Engineer: The target is the anti-sigma factor antagonist from Nocardiaceae: MTVTEPVADFIAHIADQEPPAHTTRYSLDSESYSADYAVLRASGELDMSARVDFVETLDRMATENAHVRVDLSEVSFMYSGVANAIIDNARINDGTVSVFAPTRPVRMILDVLGGGDLVVDQ

The starting binder is a nanobody, numbered sequentially along its chain: QVQLVESGGSLVQPGGSLRLSCAASGRTDSIRTMGWFRQAPGKEREFVAAIIWSDGSTNYADSAKGRFTLSRDNTKNTVYLQMNSLKPDDTAVYYCAAGFQKILSPEERYYKYWGQGTQVTVSS

Modelled complex:
Amino acid sequence: MTVTEPVADFIAHIADQEPPAHTTRYSLDSESYSADYAVLRASGELDMSARVDFVETLDRMATENAHVRVDLSEVSFMYSGVANAIIDNARINDGTVSVFAPTRPVRMILDVLGGGDLVVDQ
Amino acid sequence: QVQLVESGGSLVQPGGSLRLSCAASGRTDSIRTMGWFRQAPGKEREFVAAIIWSDGSTNYADSAKGRFTLSRDNTKNTVYLQMNSLKPDDTAVYYCAAGFQKILSPEERYYKYWGQGTQVTVSS
């Protein structure tokens, strides 16, 4: 496979200085709504490579805000390790984190892992 | 939003005792952890102790264990640091801190709100 445009093909590996080689298949964006409320919006494929970034982002947001909503509506795939990271953070922080997971595959992995009670309708 | 006001800092002799207070006001309902840090002249600010607001669980720096006791009074939104057997090395400005997460962390990044500090001087 050649390194292609970002139209979703996965990448090859690069000689030069780094193998920066990986096309990120997901994005994480934070939006602050008030002094103590924020939304973490995720999109794309939250695979194994996303786990560390997700954990660090959620931890930072939970430190800075009294409440964090994790919006998974644009997530097409979620590796169980990311789902567990969300659940673990929510359990430690007792009511700080809620999850919006309107798509069936994402909701099912949360339910199977015991995080269904974190899911909100909107 | 949340204001923290320390009090109780004073000059005391080695071996003496002192009680610091930190009163929280404002939008305190989301605060889950309160702690104390201190900074001696020319040194970095360091962790002293932290307490979970809801259950009173505590964590102490090694330098504080056995000599300092952190407690809370939920009716006054106040935490207290009782300092016994004070040593010259305890001389510092003591800062109260508060965070949103229910974590007894020694790391400053977990504490969103900080007081102005109160000076403790241990000297003969």

Analyst: All structures and binding outcomes here are computational predictions, and none has been measured.

Engineer: The binder's F100, in CDR3, rests against target residues E64, N65 and A66. How does F100T alter recognition of the target?

Analyst: Predicted recognition worsens sharply, and the mutant has no reliable pose. Threonine is probably too small and polar to cover this stretch as the phenyl ring does.

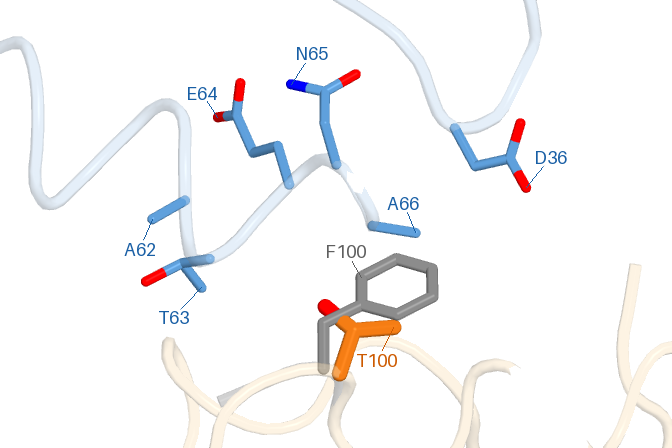
F100T overlaid on the parent's pose near target E64, N65 and A66, with the old side chain gray, the new one orange and target residues blue. These views use one predicted model apiece and draw its polar contacts as dashes; the text goes by what most predictions agree on, which may be fewer bonds.

Engineer: R32, in CDR1, hydrogen-bonds to target T96. Does R32K make the binder stickier?

Analyst: No, it is predicted to be about equally sticky, so the parent stays. Lysine keeps the T96 bond and also lies against target D94, bonding to its backbone. One long, positive donor seems able to replace another here.

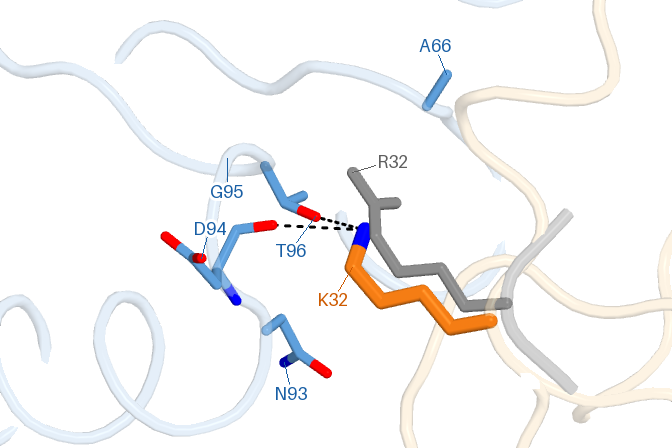
R32K beside target D94 and T96.

Engineer: With that same arginine and its T96 bond at stake, does the R32H mutant hold on as well as the parent?

Analyst: No, it is expected to hold less well, and its placement is uncertain. Histidine is shorter and mostly uncharged, so it may miss partners that arginine and lysine reach.

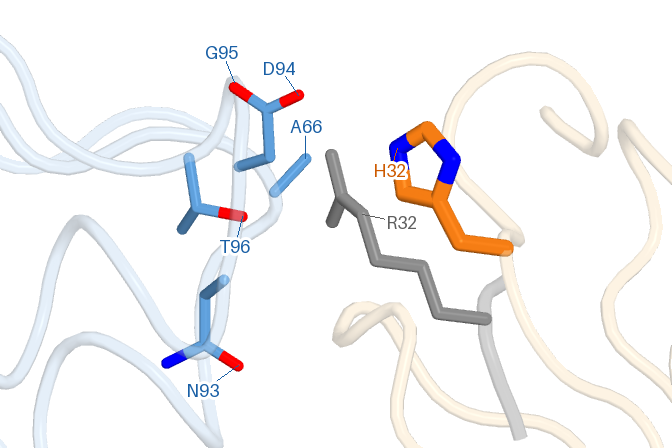
R32H near target N93, D94 and T96.

Engineer: In CDR3, Q101 hydrogen-bonds to target D59, T63 and N93 and touches A62, while Y110 bonds to D59 and leans on T63. Do Q101M and Y110H together improve affinity?

Analyst: No, predicted affinity drops steeply, with no dependable pose. Methionine cannot reproduce glutamine's hydrogen bonds, and histidine may fall short of D59, but either mutation could be responsible.

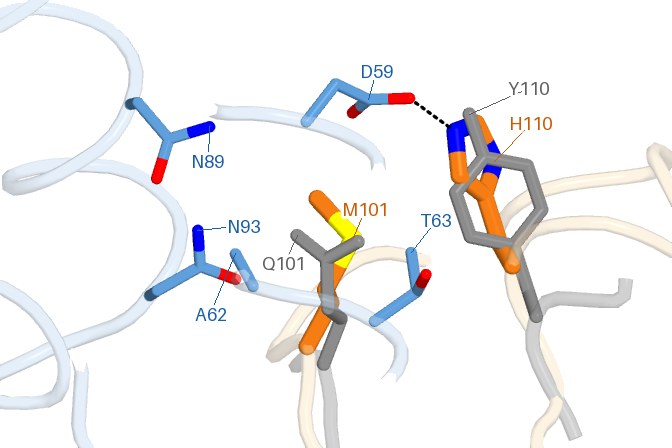
Q101M and Y110H with target D59, T63 and N93.

Engineer: K112, in CDR3, lies along target E64 and bonds to its backbone. Would K112H hurt the binder's grip?

Analyst: Yes, it is predicted to weaken binding greatly, and no clear binding arrangement emerges. Histidine probably lacks the reach and steady positive charge that suit this acidic patch.

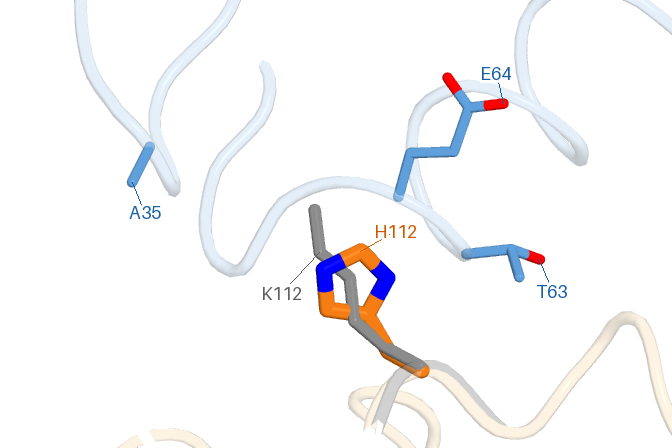
K112H overlaid on the parent's pose near target A35, T63 and E64.

Engineer: How does Q101R alter recognition, given the glutamine's bonds to target D59, T63 and N93?

Analyst: Predicted recognition improves, and this mutant becomes the parent. Arginine forms a salt bridge with D59 and bonds to its backbone, while keeping the T63 bond and the packing against target A62 and T63. The N93 bond goes, but pairing a positive charge with the aspartate plausibly outweighs that.

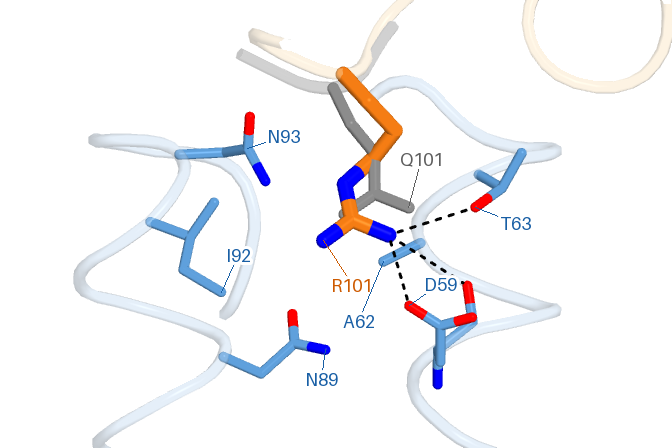
Q101R among target D59, A62, T63 and N93.

Engineer: In this parent, Y110 simply rests on target T63. Does Y110M make the binder stickier?

Analyst: Yes, it is modelled as stickier, so Y110M joins Q101R in the parent. Methionine still touches T63, and the contact changes lie elsewhere. Binder R101 trades its D59 salt bridge for bonds to target N89, including its backbone, and binder I103 meets target I92. In CDR1, S30 loses its packing against target A66, and R32 its bond to the backbone of target D94. A slimmer, flexible side chain may let CDR3 settle better against the helix carrying N89 and I92.

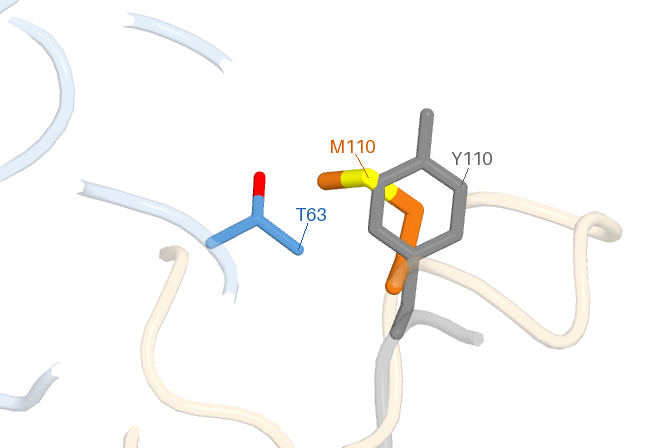
Y110M beside target T63.

Engineer: R27, in CDR1, has no stable target contact in this parent, while F100 sits against target D36, E64, N65 and A66. Does a mutant with R27Y and F100V hold on as well?

Analyst: No, its computed hold is far weaker, and it cannot be placed with confidence. Losing the phenyl ring is the likelier cause, although this pair alone cannot separate the mutations.

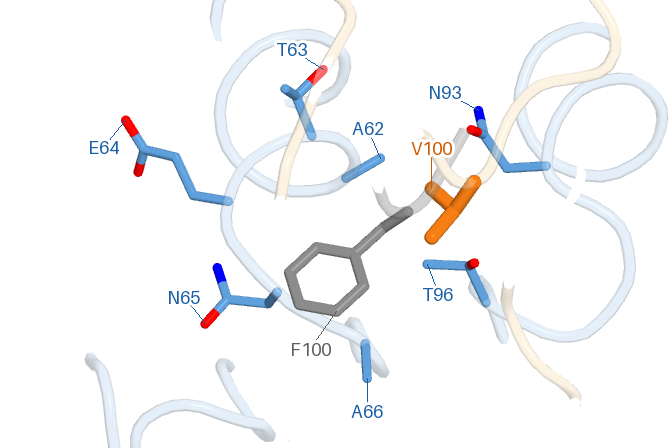
F100V near target E64, N65 and A66.

Engineer: R101 touches target A62, T63 and I92 and bonds to N89. K112 now forms a salt bridge with target D36 alongside its E64 backbone bond. Do R101Y and K112H improve affinity?

Analyst: No, predicted affinity falls a long way, leaving no trustworthy pose. Two positive charges disappear from an acidic interface. K112H is very damaging alone in the starting design, so tyrosine's share is unclear.

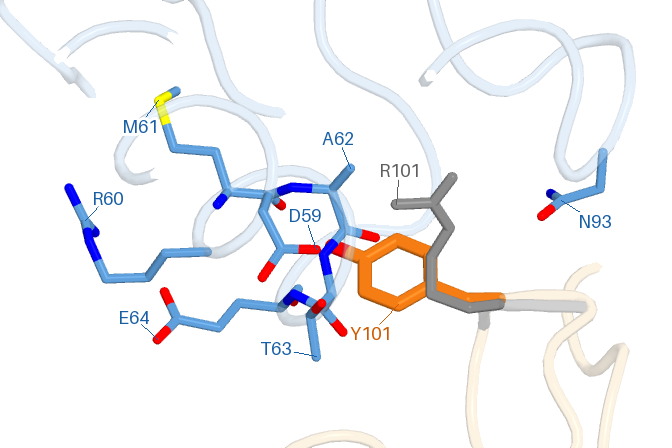
R101Y overlaid on the parent's pose near target D59, A62 and T63.

Engineer: Y113, in CDR3, hydrogen-bonds to target D36, as R101 does to target N89. Would R101I with Y113F hurt the grip?

Analyst: Yes, binding is expected to weaken severely, and the pose is unresolved. Both mutations remove side-chain hydrogen-bond donors, which could explain the loss, but neither is isolated here.

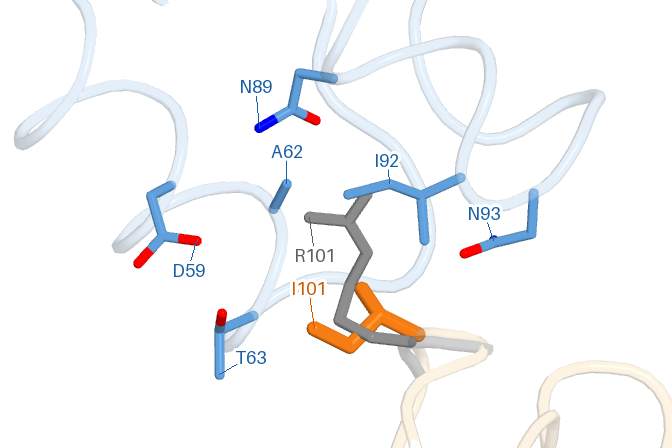
R101I overlaid on the parent's pose near target T63, N89 and I92.

Engineer: How does F100Y, which adds a hydroxyl to the ring lying against target D36 and E64 through A66, alter recognition?

Analyst: Recognition worsens in the prediction. Tyrosine keeps E64, N65 and A66 but leaves D36, and binder K112 loses its D36 salt bridge and leans on E64. Binder R101 regains its salt bridge to target D59 but loses the N89 backbone bond, while M110 leaves target T63. Accommodating the hydroxyl may shift the whole loop.

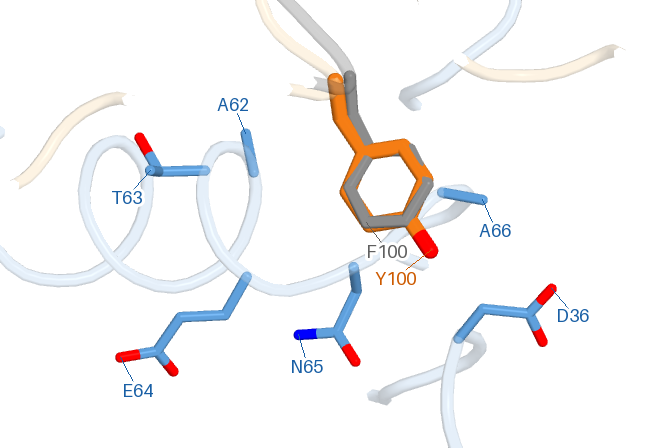
F100Y with target D36, E64, N65 and A66.

Engineer: Does F100V alone, taking the ring off that same patch, make the binder stickier?

Analyst: No, it is predicted to be far less sticky, with no convincing pose. Valine therefore does heavy damage without R27Y. Like threonine, it is short and branches close to the backbone, so it probably cannot span the patch.

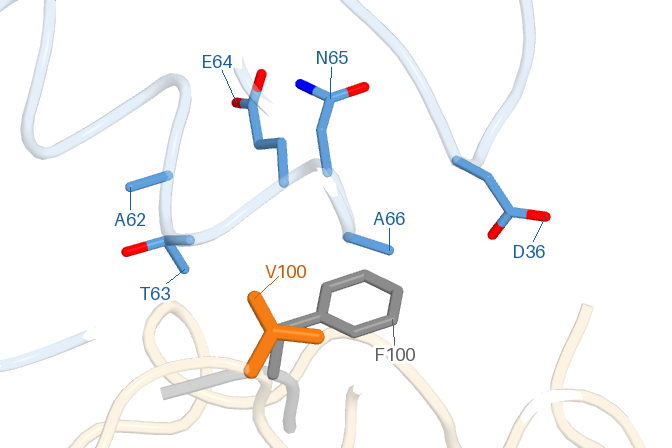
F100V beside target D36, E64, N65 and A66.

Engineer: If F100L puts leucine in place of that ring, does the mutant still hold on as well?

Analyst: Yes, about as well in the prediction, though the parent keeps phenylalanine. Leucine packs only against target N65, and its backbone bonds to target N93. Binder K112 gains packing against target E64, while M110 loses target T63 and Y113 its bond to target D36. A nonpolar side chain with enough reach apparently suffices without being aromatic.

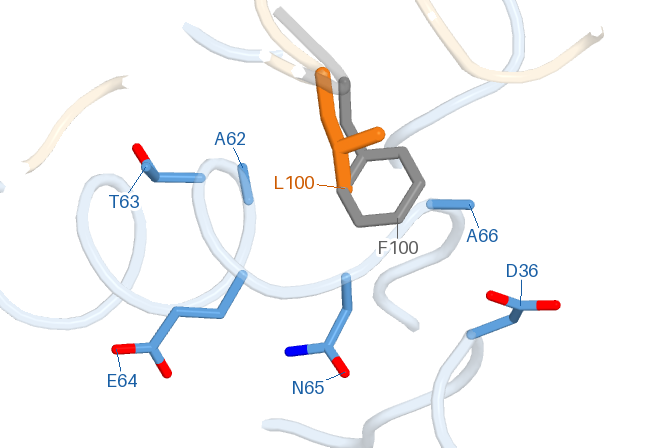
F100L near target E64, N65 and A66.

Engineer: K112 links target D36 with the E64 backbone. Does K112R improve affinity?

Analyst: No, computed affinity drops. Arginine retains the D36 salt bridge but loses the backbone bond. Binder R101 swaps target N89 for D59 and T63, K102 comes off target N93, and R32 gains a bond to the backbone of target D94. Charge alone seems insufficient, and lysine's compact tip may fit better between its two partners.

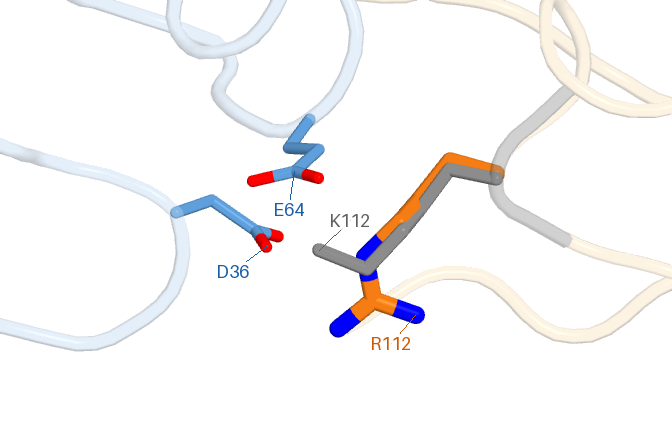
K112R with target D36 and E64.

Engineer: S30 only grazes target A66, whereas R101 contacts target A62, T63, N89 and I92. Would S30R with R101K hurt the grip?

Analyst: Yes, predicted binding is much weaker, with no well-defined pose. Lysine may be unable to match arginine's spread of hydrogen bonds, or the arginine at 30 may crowd the target. The two effects cannot be separated.

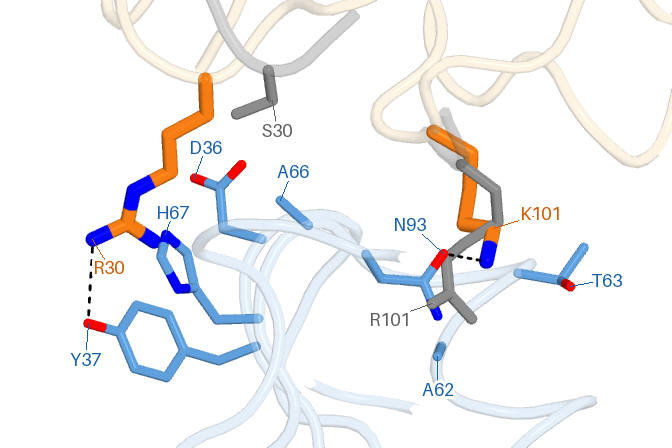
S30R and R101K near target A62, T63, A66 and H67.

Engineer: How does K112L alter recognition, given the lysine's ties to target D36 and E64?

Analyst: Modelled recognition worsens greatly, and the mutant has no credible placement. Leucine's side chain can form neither the salt bridge nor the hydrogen bond, which probably leaves this acidic site poorly matched.

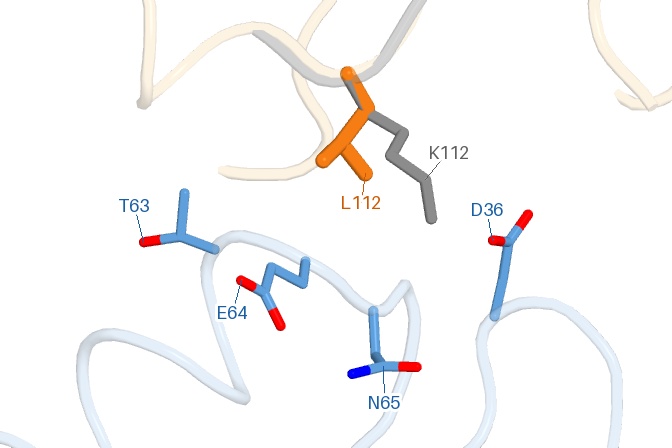
K112L overlaid on the parent's pose near target D36 and E64.

Engineer: S30 brushes target A66, and R32 now makes only faint contact with target N93, D94 and T96. Do S30D and R32H together make the binder stickier?

Analyst: Yes, the prediction is a stickier binder, and both mutations are kept. D30 settles against A66 and hydrogen-bonds to target H67, while H32 just skims N93. The H67 bond is a plausible source of the gain, but no mutant isolates S30D. R32H alone is unfavorable in the starting design, where arginine bonds to T96, and it may cost less here because that contact has already faded.

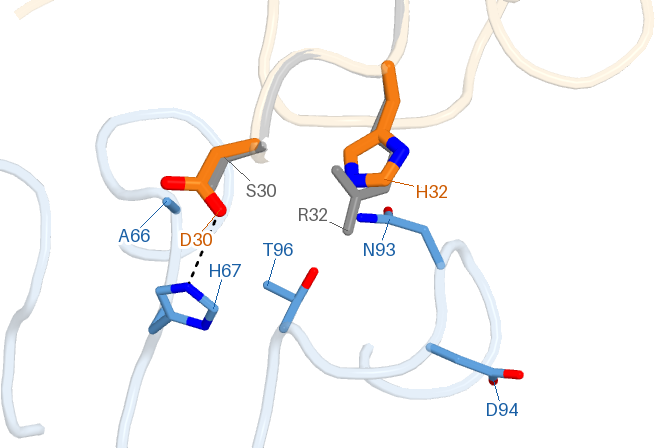
S30D and R32H with target A66, H67, N93 and T96.

Engineer: Which design is best overall?

Analyst: The one carrying S30D, R32H, Q101R and Y110M, which has a confidently modelled interface and is predicted to bind far better than the start: QVQLVESGGSLVQPGGSLRLSCAASGRTDDIHTMGWFRQAPGKEREFVAAIIWSDGSTNYADSAKGRFTLSRDNTKNTVYLQMNSLKPDDTAVYYCAAGFRKILSPEERMYKYWGQGTQVTVSS

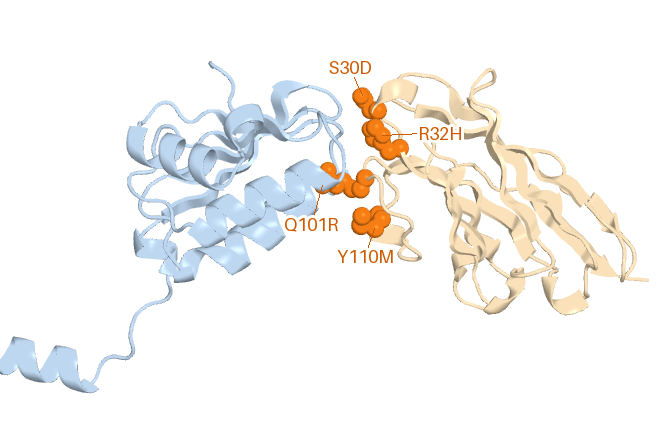
The whole final complex, with the target pale blue, the binder pale orange and the side chains that differ from the start as orange spheres.

Engineer: What does this target want from a binder?

Analyst: The predictions favor a CDR3 that combines nonpolar packing with well-placed positive donors. Binder position 100 needs a sizeable nonpolar side chain, phenylalanine or leucine, near target N65. Arginine suits 101, lying across target A62, T63 and I92 and bonding to N89 and N93. Lysine suits 112, joining target D36 to the E64 backbone, and methionine is preferred to tyrosine at 110, against target T63.

Around these, binder K102 meets target N93, I103 touches target I92, R109 pairs with target D59 and Y113 bonds to target D36, though none is tested alone. In CDR1, the predictions favor aspartate at 30, facing target H67, together with histidine at 32.

They disfavor short, branched residues or an added hydroxyl at 100, and histidine, leucine or even arginine at 112. Replacing R101 also looks risky, although that evidence comes entirely from double mutants.